The target is a bacterial GNAT family N-acetyltransferase.

Target sequence: MKIILENNANQKDTEVIKNGLKEYNKQFSDADNHEDLSVFLRDENNNVIGGLIGGTYWDWLHIDALWLSKEARHKGYGNQLLQKAENEAIKRGCNHAHLDTHDFQAVEFYKKNGYTICGQLDDLPKGYNRYLLKKDLQTE

Starting binder sequence: SPEEEAAVDAFLASLDYDALTDSQKAFVDGLRRVKEDYRNGRLKPYAEMIANELSLASQNLDDTGPESLDGRLIKAFDIYYEEFLKPLIEQ

Here is the predicted structure of the unmutated complex.
């Protein structure tokens, strides 16, 4: 038996690990029910000028990115994109949302939208903290 | 422009930080960090991240006009974006 560090591992070998994990996880879930979720802000020519991407899995919305182009900034679209994603997640049956972000600017945006910090990593990257945030989507 | 940048620097230096709301503090902290990281040569790896986070943070500001405090903060971001962030992102 050997334990070997491989900096440039080939895809075939990494897939063995991924497939082994998938096989193990089948014991705990009736279905892998991940569904992509995308909300786009489009201009009059149908170009994407902002958006939110993420997905739903089990009982949770995960938000991977929320971005606004320059012409979309300062107009409340960030709030509208977030609310639309949360409403869709509720429609899908989700009760919770989570994301992670950095420590100084976007955290206040998410707090004003009802998110709370539930985890923190310092210096990721150096000089910045990364926060895990969550929100209960149900009204109670 | 150098003139607009100098005006933003003076505006930010004039602020009574303790009198700011939490949203305004977060925004001001971000703007000051852009200038600091630019001056120290550390901005490029984080430029896109910082631009997006400041864009989201601006959603908490109440832009009631160009002369309001929040309106001046948003203008300051637009100037710092054009001078420091945009050139690094577009490289």
């Amino acid at each position: 038996m050997k334990i070997i560090l491989e900096n440039n591992a080939n895809q075939k070998d990494t897939e063995v690990i991924k497939n082994g994990l998938k096989e193990y996880n089948k014991q705990f879930s009736d279905a892998d029910n991940h569904e992509d979720l995308s909300v786009f802000l489009r201009d009059e020519n149908n170009n994407v000028i902002g958006g939110l991407i993420g997905g739903t899995y089990w009982d949770w919305l995960h938000i991977d990115a929320l971005w606004l182009s320059k012409e979309a900034r300062h107009k409340g679209y960030g709030n509208q994109l977030l609310q639309k994603a949360e409403n869709e997640a509720i429609k899908r049956g989700c009760n919770h949302a989570h994301l992670d972000t950095h420590d100084f600017q976007a955290v206040e945006f998410y707090k004003k939208n009802g998110y709370t910090i539930c985890g923190q990593l310092d210096d990721l990257p150096k000089g910045y903290n990364r926060y895990l945030l969550k929100k209960d989507l149900q009204t109670e | 422009s150098p003139e607009e940048e100098a005006a933003v620097d003076a505006f930010l230096a004039s602020l009574d930080y303790d009198a700011l709301t939490d949203s305004q503090k977060a925004f001001v902290d971000g703007l000051r960090r852009v200038k600091e990281d630019y001056r120290n040569g550390r901005l490029k790896p984080y430029a896109e991240m910082i631009a997006n986070e400041l864009s989201l943070a601006s959603q908490n500001l109440d832009d009631t006009g160009p002369e309001s405090l929040d309106g001046r903060l948003i203008k300051a971001f637009d100037i710092y974006y054009e001078e420091f962030l945009k050139p690094l992102i577009e490289q």

All structures and outcomes here are computed, so they are plausible predictions that no measurement has checked.

What happens if the binder takes G30D in helix 2 and E53D in helix 3?

Prediction: The modelled interface deteriorates. Binder Gly30 only grazed the target's Gln105, while Glu53 hydrogen-bonded to the backbone of the target's His102. The shorter aspartate may not reach as far, but the variant has no reliable placement to show this.

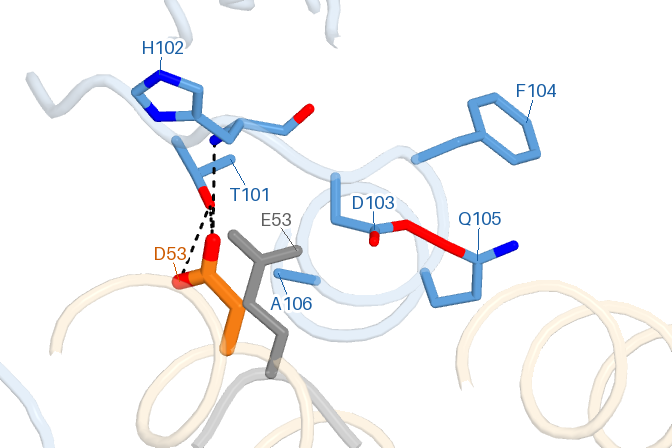
E53D near the target's His102 and Ala106, with the old side chain gray, the new one orange and target residues blue. Throughout, dashed lines are the polar contacts of just the one model drawn; the discussion ignores those that don't recur across predictions.

How do I50V, E53I, L56S and Q59R, all in helix 3, fare?

Prediction: This variant is expected to be a weaker binder, and its position is uncertain. Binder Leu56 lay against the target's Leu66, Ala106 and Phe109, a greasy patch that polar serine probably suits poorly. The other swaps could also contribute.

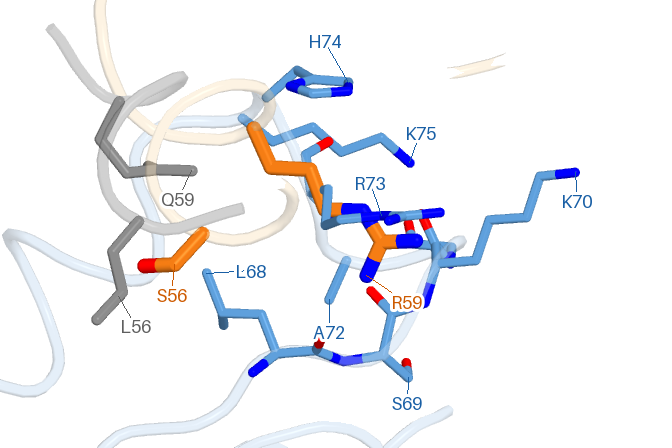
Q59R and L56S laid onto the earlier design's pose, with the target's Leu68, Arg73 and His74.

What about Y46F in a loop, with Q59E in helix 3?

Prediction: The modelled interface improves greatly, making this the running best. Binder Phe46 keeps tyrosine's packing on the target's Pro125 and Tyr128. Binder Gln59 hydrogen-bonded to the backbone of the target's Gly76 and Gly78, and Glu59 adds Tyr77 and Asn79. Backbone NH groups at the start of a helix welcome a negative charge, a likely explanation, although neither swap is tested alone.

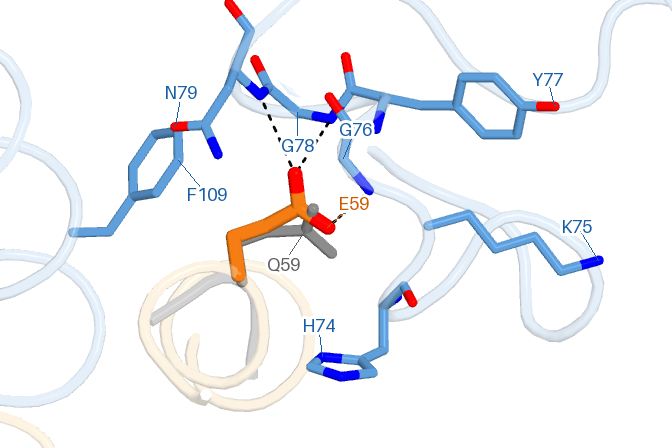
Q59E beside the target's Gly76, Tyr77, Gly78 and Asn79.

What follows from E53I together with the loop swap D63N?

Prediction: The pair is predicted to be harmful. Binder Ile53 packs on the target's His102, Gln105 and Ala106 but loses glutamate's hydrogen bonds to Thr101 and His102. Binder Glu59 also lets go of the target's Asn79. Position 63 makes no lasting contact either way, so the cost may come from fitting a branched side chain at 53.

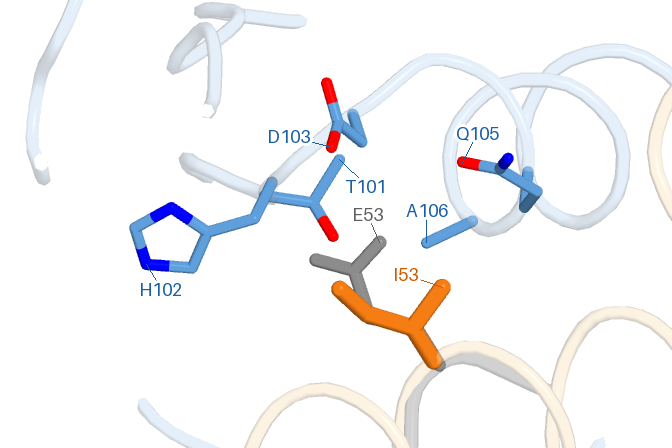
E53I among the target's Thr101, His102 and Ala106.

How does the binder respond to R33K in helix 2 and M49G in helix 3?

Prediction: The swaps are predicted to be harmless, and the running best stays. Binder Lys33 keeps arginine's salt bridge to the target's Asp103 and packing on Tyr128, adding a backbone bond to Gly127. Glycine gives up Met49's packing on the target's His102 and Tyr128, perhaps offset by new contacts with Trp67 and Leu68.

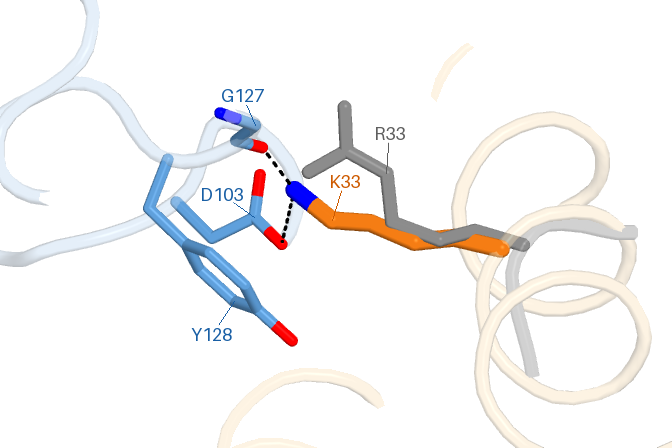
R33K with the target's Asp103, Gly127 and Tyr128.

What do N52Q and E53R do in helix 3?

Prediction: The modelled interface deteriorates sharply, leaving no dependable arrangement. Binder Asn52 hydrogen-bonded to the backbone of the target's Leu66 and rested on Trp67. Glutamine may be too long for that geometry, and arginine may crowd the space Glu53 held by the target's His102.

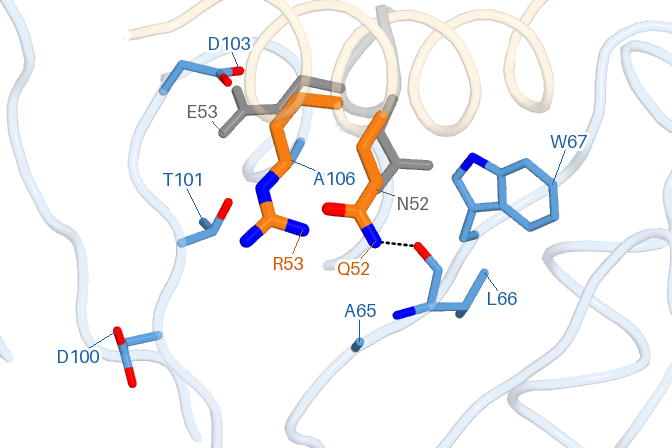
E53R and N52Q near the target's Leu66, Trp67 and Thr101.

What comes of two new tyrosines, G30Y in helix 2 and F77Y in helix 4?

Prediction: A much weaker binder is expected, with no clear docking position. Binder Gly30 sat just within reach of the target's Gln105, where a ring may not fit. Binder Phe77 leaned on the target's Arg73, and an added hydroxyl could disturb that contact.

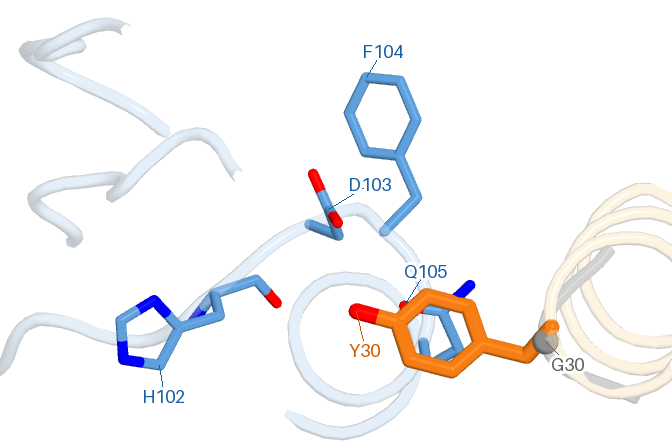
G30Y laid onto the earlier design's pose, near the target's Phe104 and Gln105.

How does helix 3 take E53Q, L54I, A57Q and E59D?

Prediction: The set is predicted to be very harmful, and the binder's placement becomes unreliable. Aspartate keeps Glu59's charge but may fall short of the target backbone from Gly76 to Asn79. Glutamine also adds bulk where binder Ala57 met the target's Gln105, so the cause remains open.

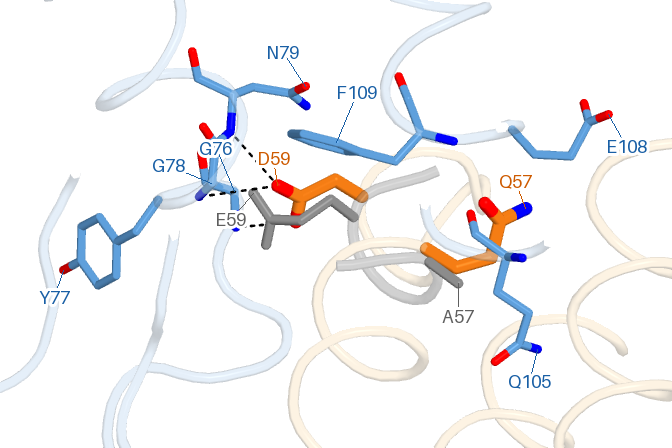
E59D and A57Q with the target's Gly76 to Asn79 and Gln105.

What is the effect of R33Y and D37V in helix 2?

Prediction: The modelled interface deteriorates severely, with no trustworthy fit. Binder Arg33 paired with the target's Asp103, and binder Asp37 hydrogen-bonded to the target's Tyr128. Tyrosine lacks the charge and valine cannot make that side-chain bond, so either loss may matter.

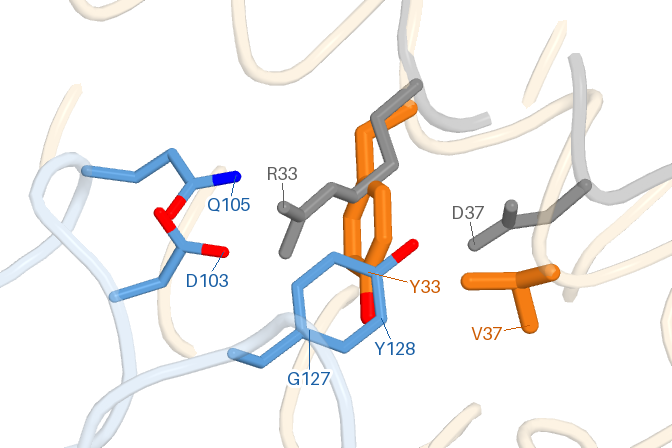
R33Y and D37V beside the target's Asp103 and Tyr128.

Where do I50K, A51S and E53A in helix 3, plus E82D in helix 4, lead?

Prediction: This design is expected to be a stronger binder and becomes the running best. Binder Lys50 retains isoleucine's packing on the target's Tyr128, gains a hydrogen bond to Gln105 and replaces binder Arg33 as the salt-bridge partner of Asp103. Binder Ala53 forfeits glutamate's hydrogen bonds but nestles against the target's Asp103 and Ala106, so those bonds seem dispensable here. Binder Ser51 just brushes the target's Arg73, and Asp82 preserves the salt bridge to the target's Lys70. The gain belongs to the group.

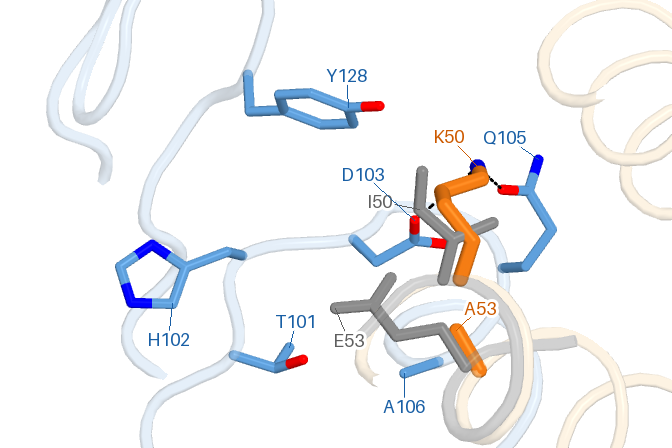
E53A and I50K with the target's Asp103, Gln105, Ala106 and Tyr128.

What if E59D is paired with F77V?

Prediction: The combination is predicted to be highly harmful, and no convincing complex emerges. Both side chains shrink, which may pull binder position 59 away from its backbone bonds and remove Phe77's cover over the target's Arg73 and His74.

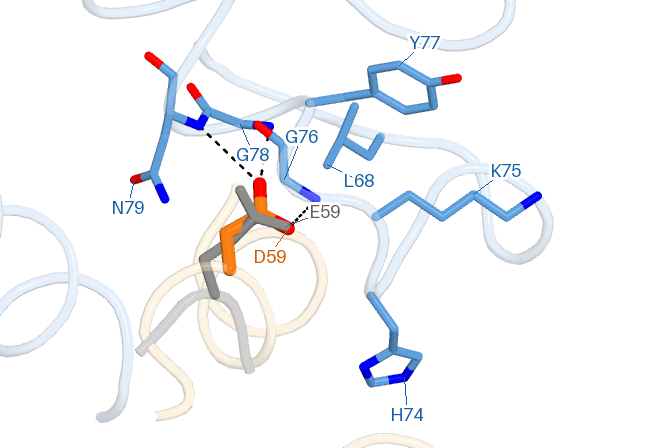
E59D near the target's Gly76, Tyr77, Gly78 and Asn79.

How do R33I in helix 2 and Y81N in helix 4 compare?

Prediction: The modelled interface holds about level, and the running best is unchanged. Binder Ile33 loses arginine's backbone bond to the target's Gly127 and scarcely reaches Tyr128. Binder Asn81 gives up tyrosine's packing on the target's Lys70 and Arg73. These contacts appear to carry little weight in this design.

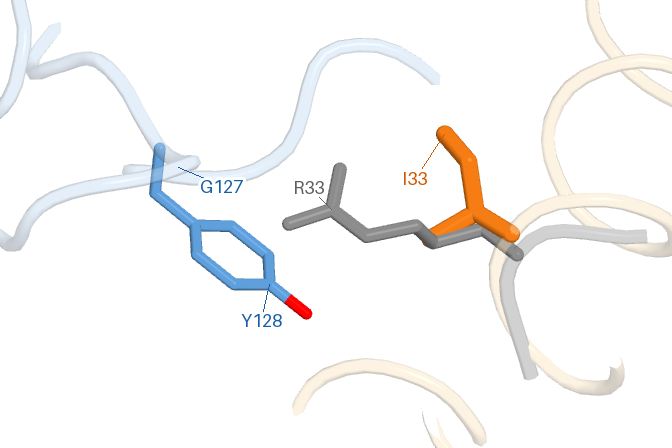
R33I beside the target's Gly127 and Tyr128.

What happens when L56G accompanies E59D?

Prediction: The result is expected to be a far weaker binder, without a settled position. Glycine removes the side chain that lay on the target's Leu66 and Phe109, and it can loosen a helix. Every variant with Asp59 has fared very badly, though always alongside other swaps.

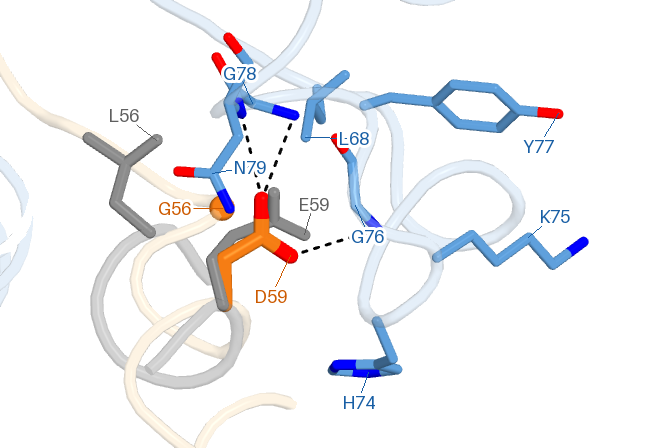
E59D and L56G with the target's Leu68 and Gly76 to Asn79.

What do S23N in helix 2 and D82Y in helix 4 bring?

Prediction: The modelled interface deteriorates markedly, and the binding arrangement is unresolved. Binder Ser23 hardly met the target's Lys112, whereas Asp82 formed a salt bridge with the target's Lys70. Replacing that acid with a bulky neutral ring is the likelier cause.

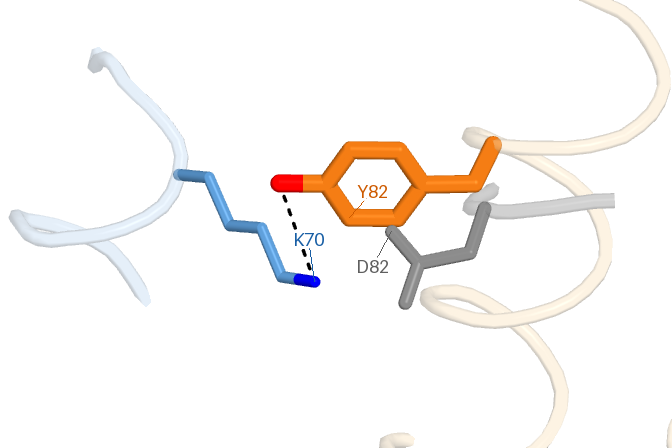
D82Y next to the target's Lys70.

How does the design fare with A26L in helix 2 and D78E in helix 4?

Prediction: These swaps are predicted to be harmful. Binder Leu26 keeps alanine's contacts with the target's Gln105 and Glu108 and also reaches Phe104. Binder Glu78, however, loses aspartate's salt bridge to the target's Arg73 and hydrogen bond to His74, which may outweigh the added packing.

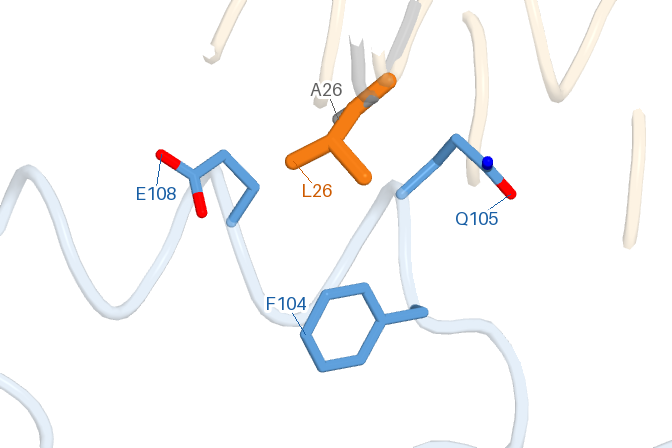
A26L with the target's Phe104, Gln105 and Glu108.

What about A53I, S55L and N60K in helix 3, with I74A in helix 4?

Prediction: A much weaker binder is expected, and its location is in doubt. Binder positions 53 and 55 grow where small residues met the target's Ala106 and Arg73. Lysine brings a like charge toward the target's Lys112, and alanine probably loses Ile74's packing on the target's His74. Any of these could matter.

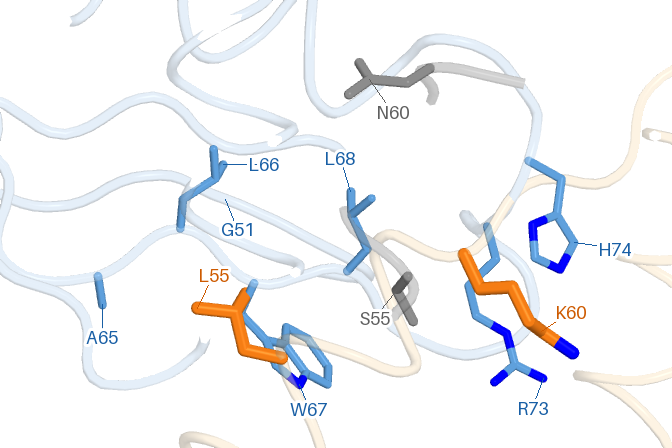
N60K and S55L laid onto the earlier design's pose, with the target's Trp67, Leu68 and Arg73.

What follows from N60W and D78Q?

Prediction: The pair is predicted to be strongly harmful, with no secure placement. Binder Asn60 hydrogen-bonded to the backbone of the target's Glu108 and touched Lys112, a spot that may be too tight for tryptophan. Neutral glutamine cannot keep Asp78's salt bridge to the target's Arg73.

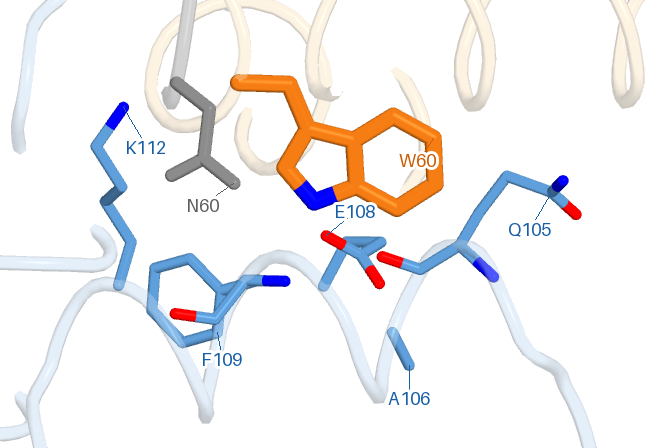
N60W laid onto the earlier design's pose, near the target's Glu108, Phe109 and Lys112.

What do A26T in helix 2 and the loop swap T64D do?

Prediction: The modelled interface improves, and this becomes the running best. Binder Thr26 keeps its backbone hydrogen bond to the target's Gln105 and its packing on Glu108, and now packs on Gln105 too. Position 64 has no steady target contact before or after, so these modest changes only partly explain the gain.

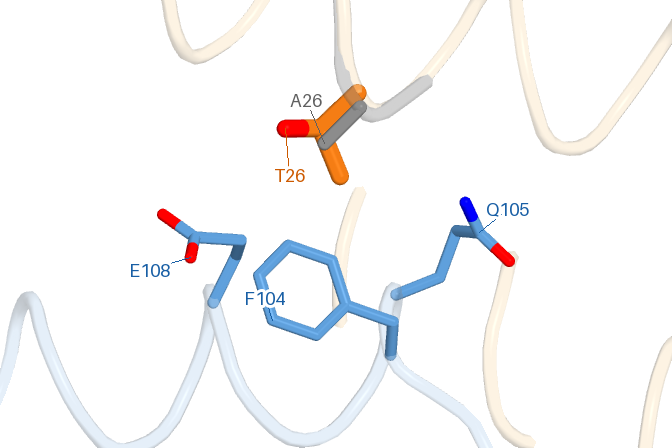
A26T beside the target's Phe104, Gln105 and Glu108.

This design is the overall best. It carries A26T, Y46F, I50K, A51S, E53A, Q59E, T64D and E82D, and is predicted to bind far better than the start.

Final binder sequence: SPEEEAAVDAFLASLDYDALTDSQKTFVDGLRRVKEDYRNGRLKPFAEMKSNALSLASENLDDDGPESLDGRLIKAFDIYYDEFLKPLIEQ

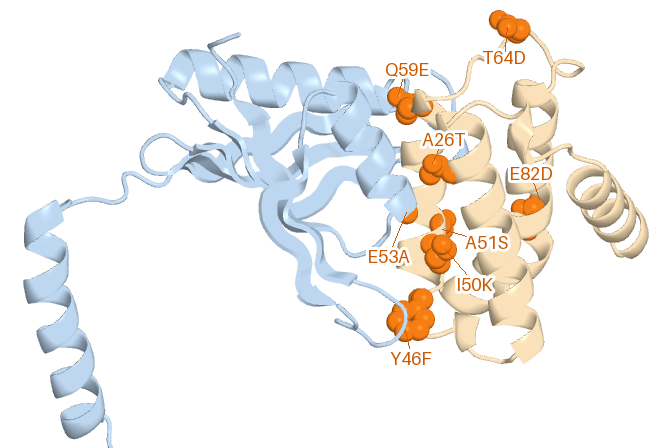
The final complex, with the target pale blue, the binder pale orange and side chains that differ from the start as orange spheres.

The predictions favor a binder anchored by helix 3, although swaps always came in groups and each preference is an inference. They favor glutamate at 59 for the target backbone from Gly76 to Asn79, leucine at 56 for the target's Leu66 and Phe109, and asparagines at 52 and 60 for backbone hydrogen bonds. Lysine at 50 together with alanine at 53 suits the region around the target's Asp103.

Around this core, they favor aspartate at 78 for the target's Arg73, an acid at 82 for its Lys70, and phenylalanine at 77 over its Arg73 and His74. Phe46 and Asp37 of the binder engage the target's Tyr128, and Thr26 fits against its Gln105. Binder positions 33, 49 and 81 appear more tolerant.

The predictions argue against aspartate or arginine at 59, shrinking 56, isoleucine or arginine at 53, large side chains at 30 or 60, and removing the acids from helix 4.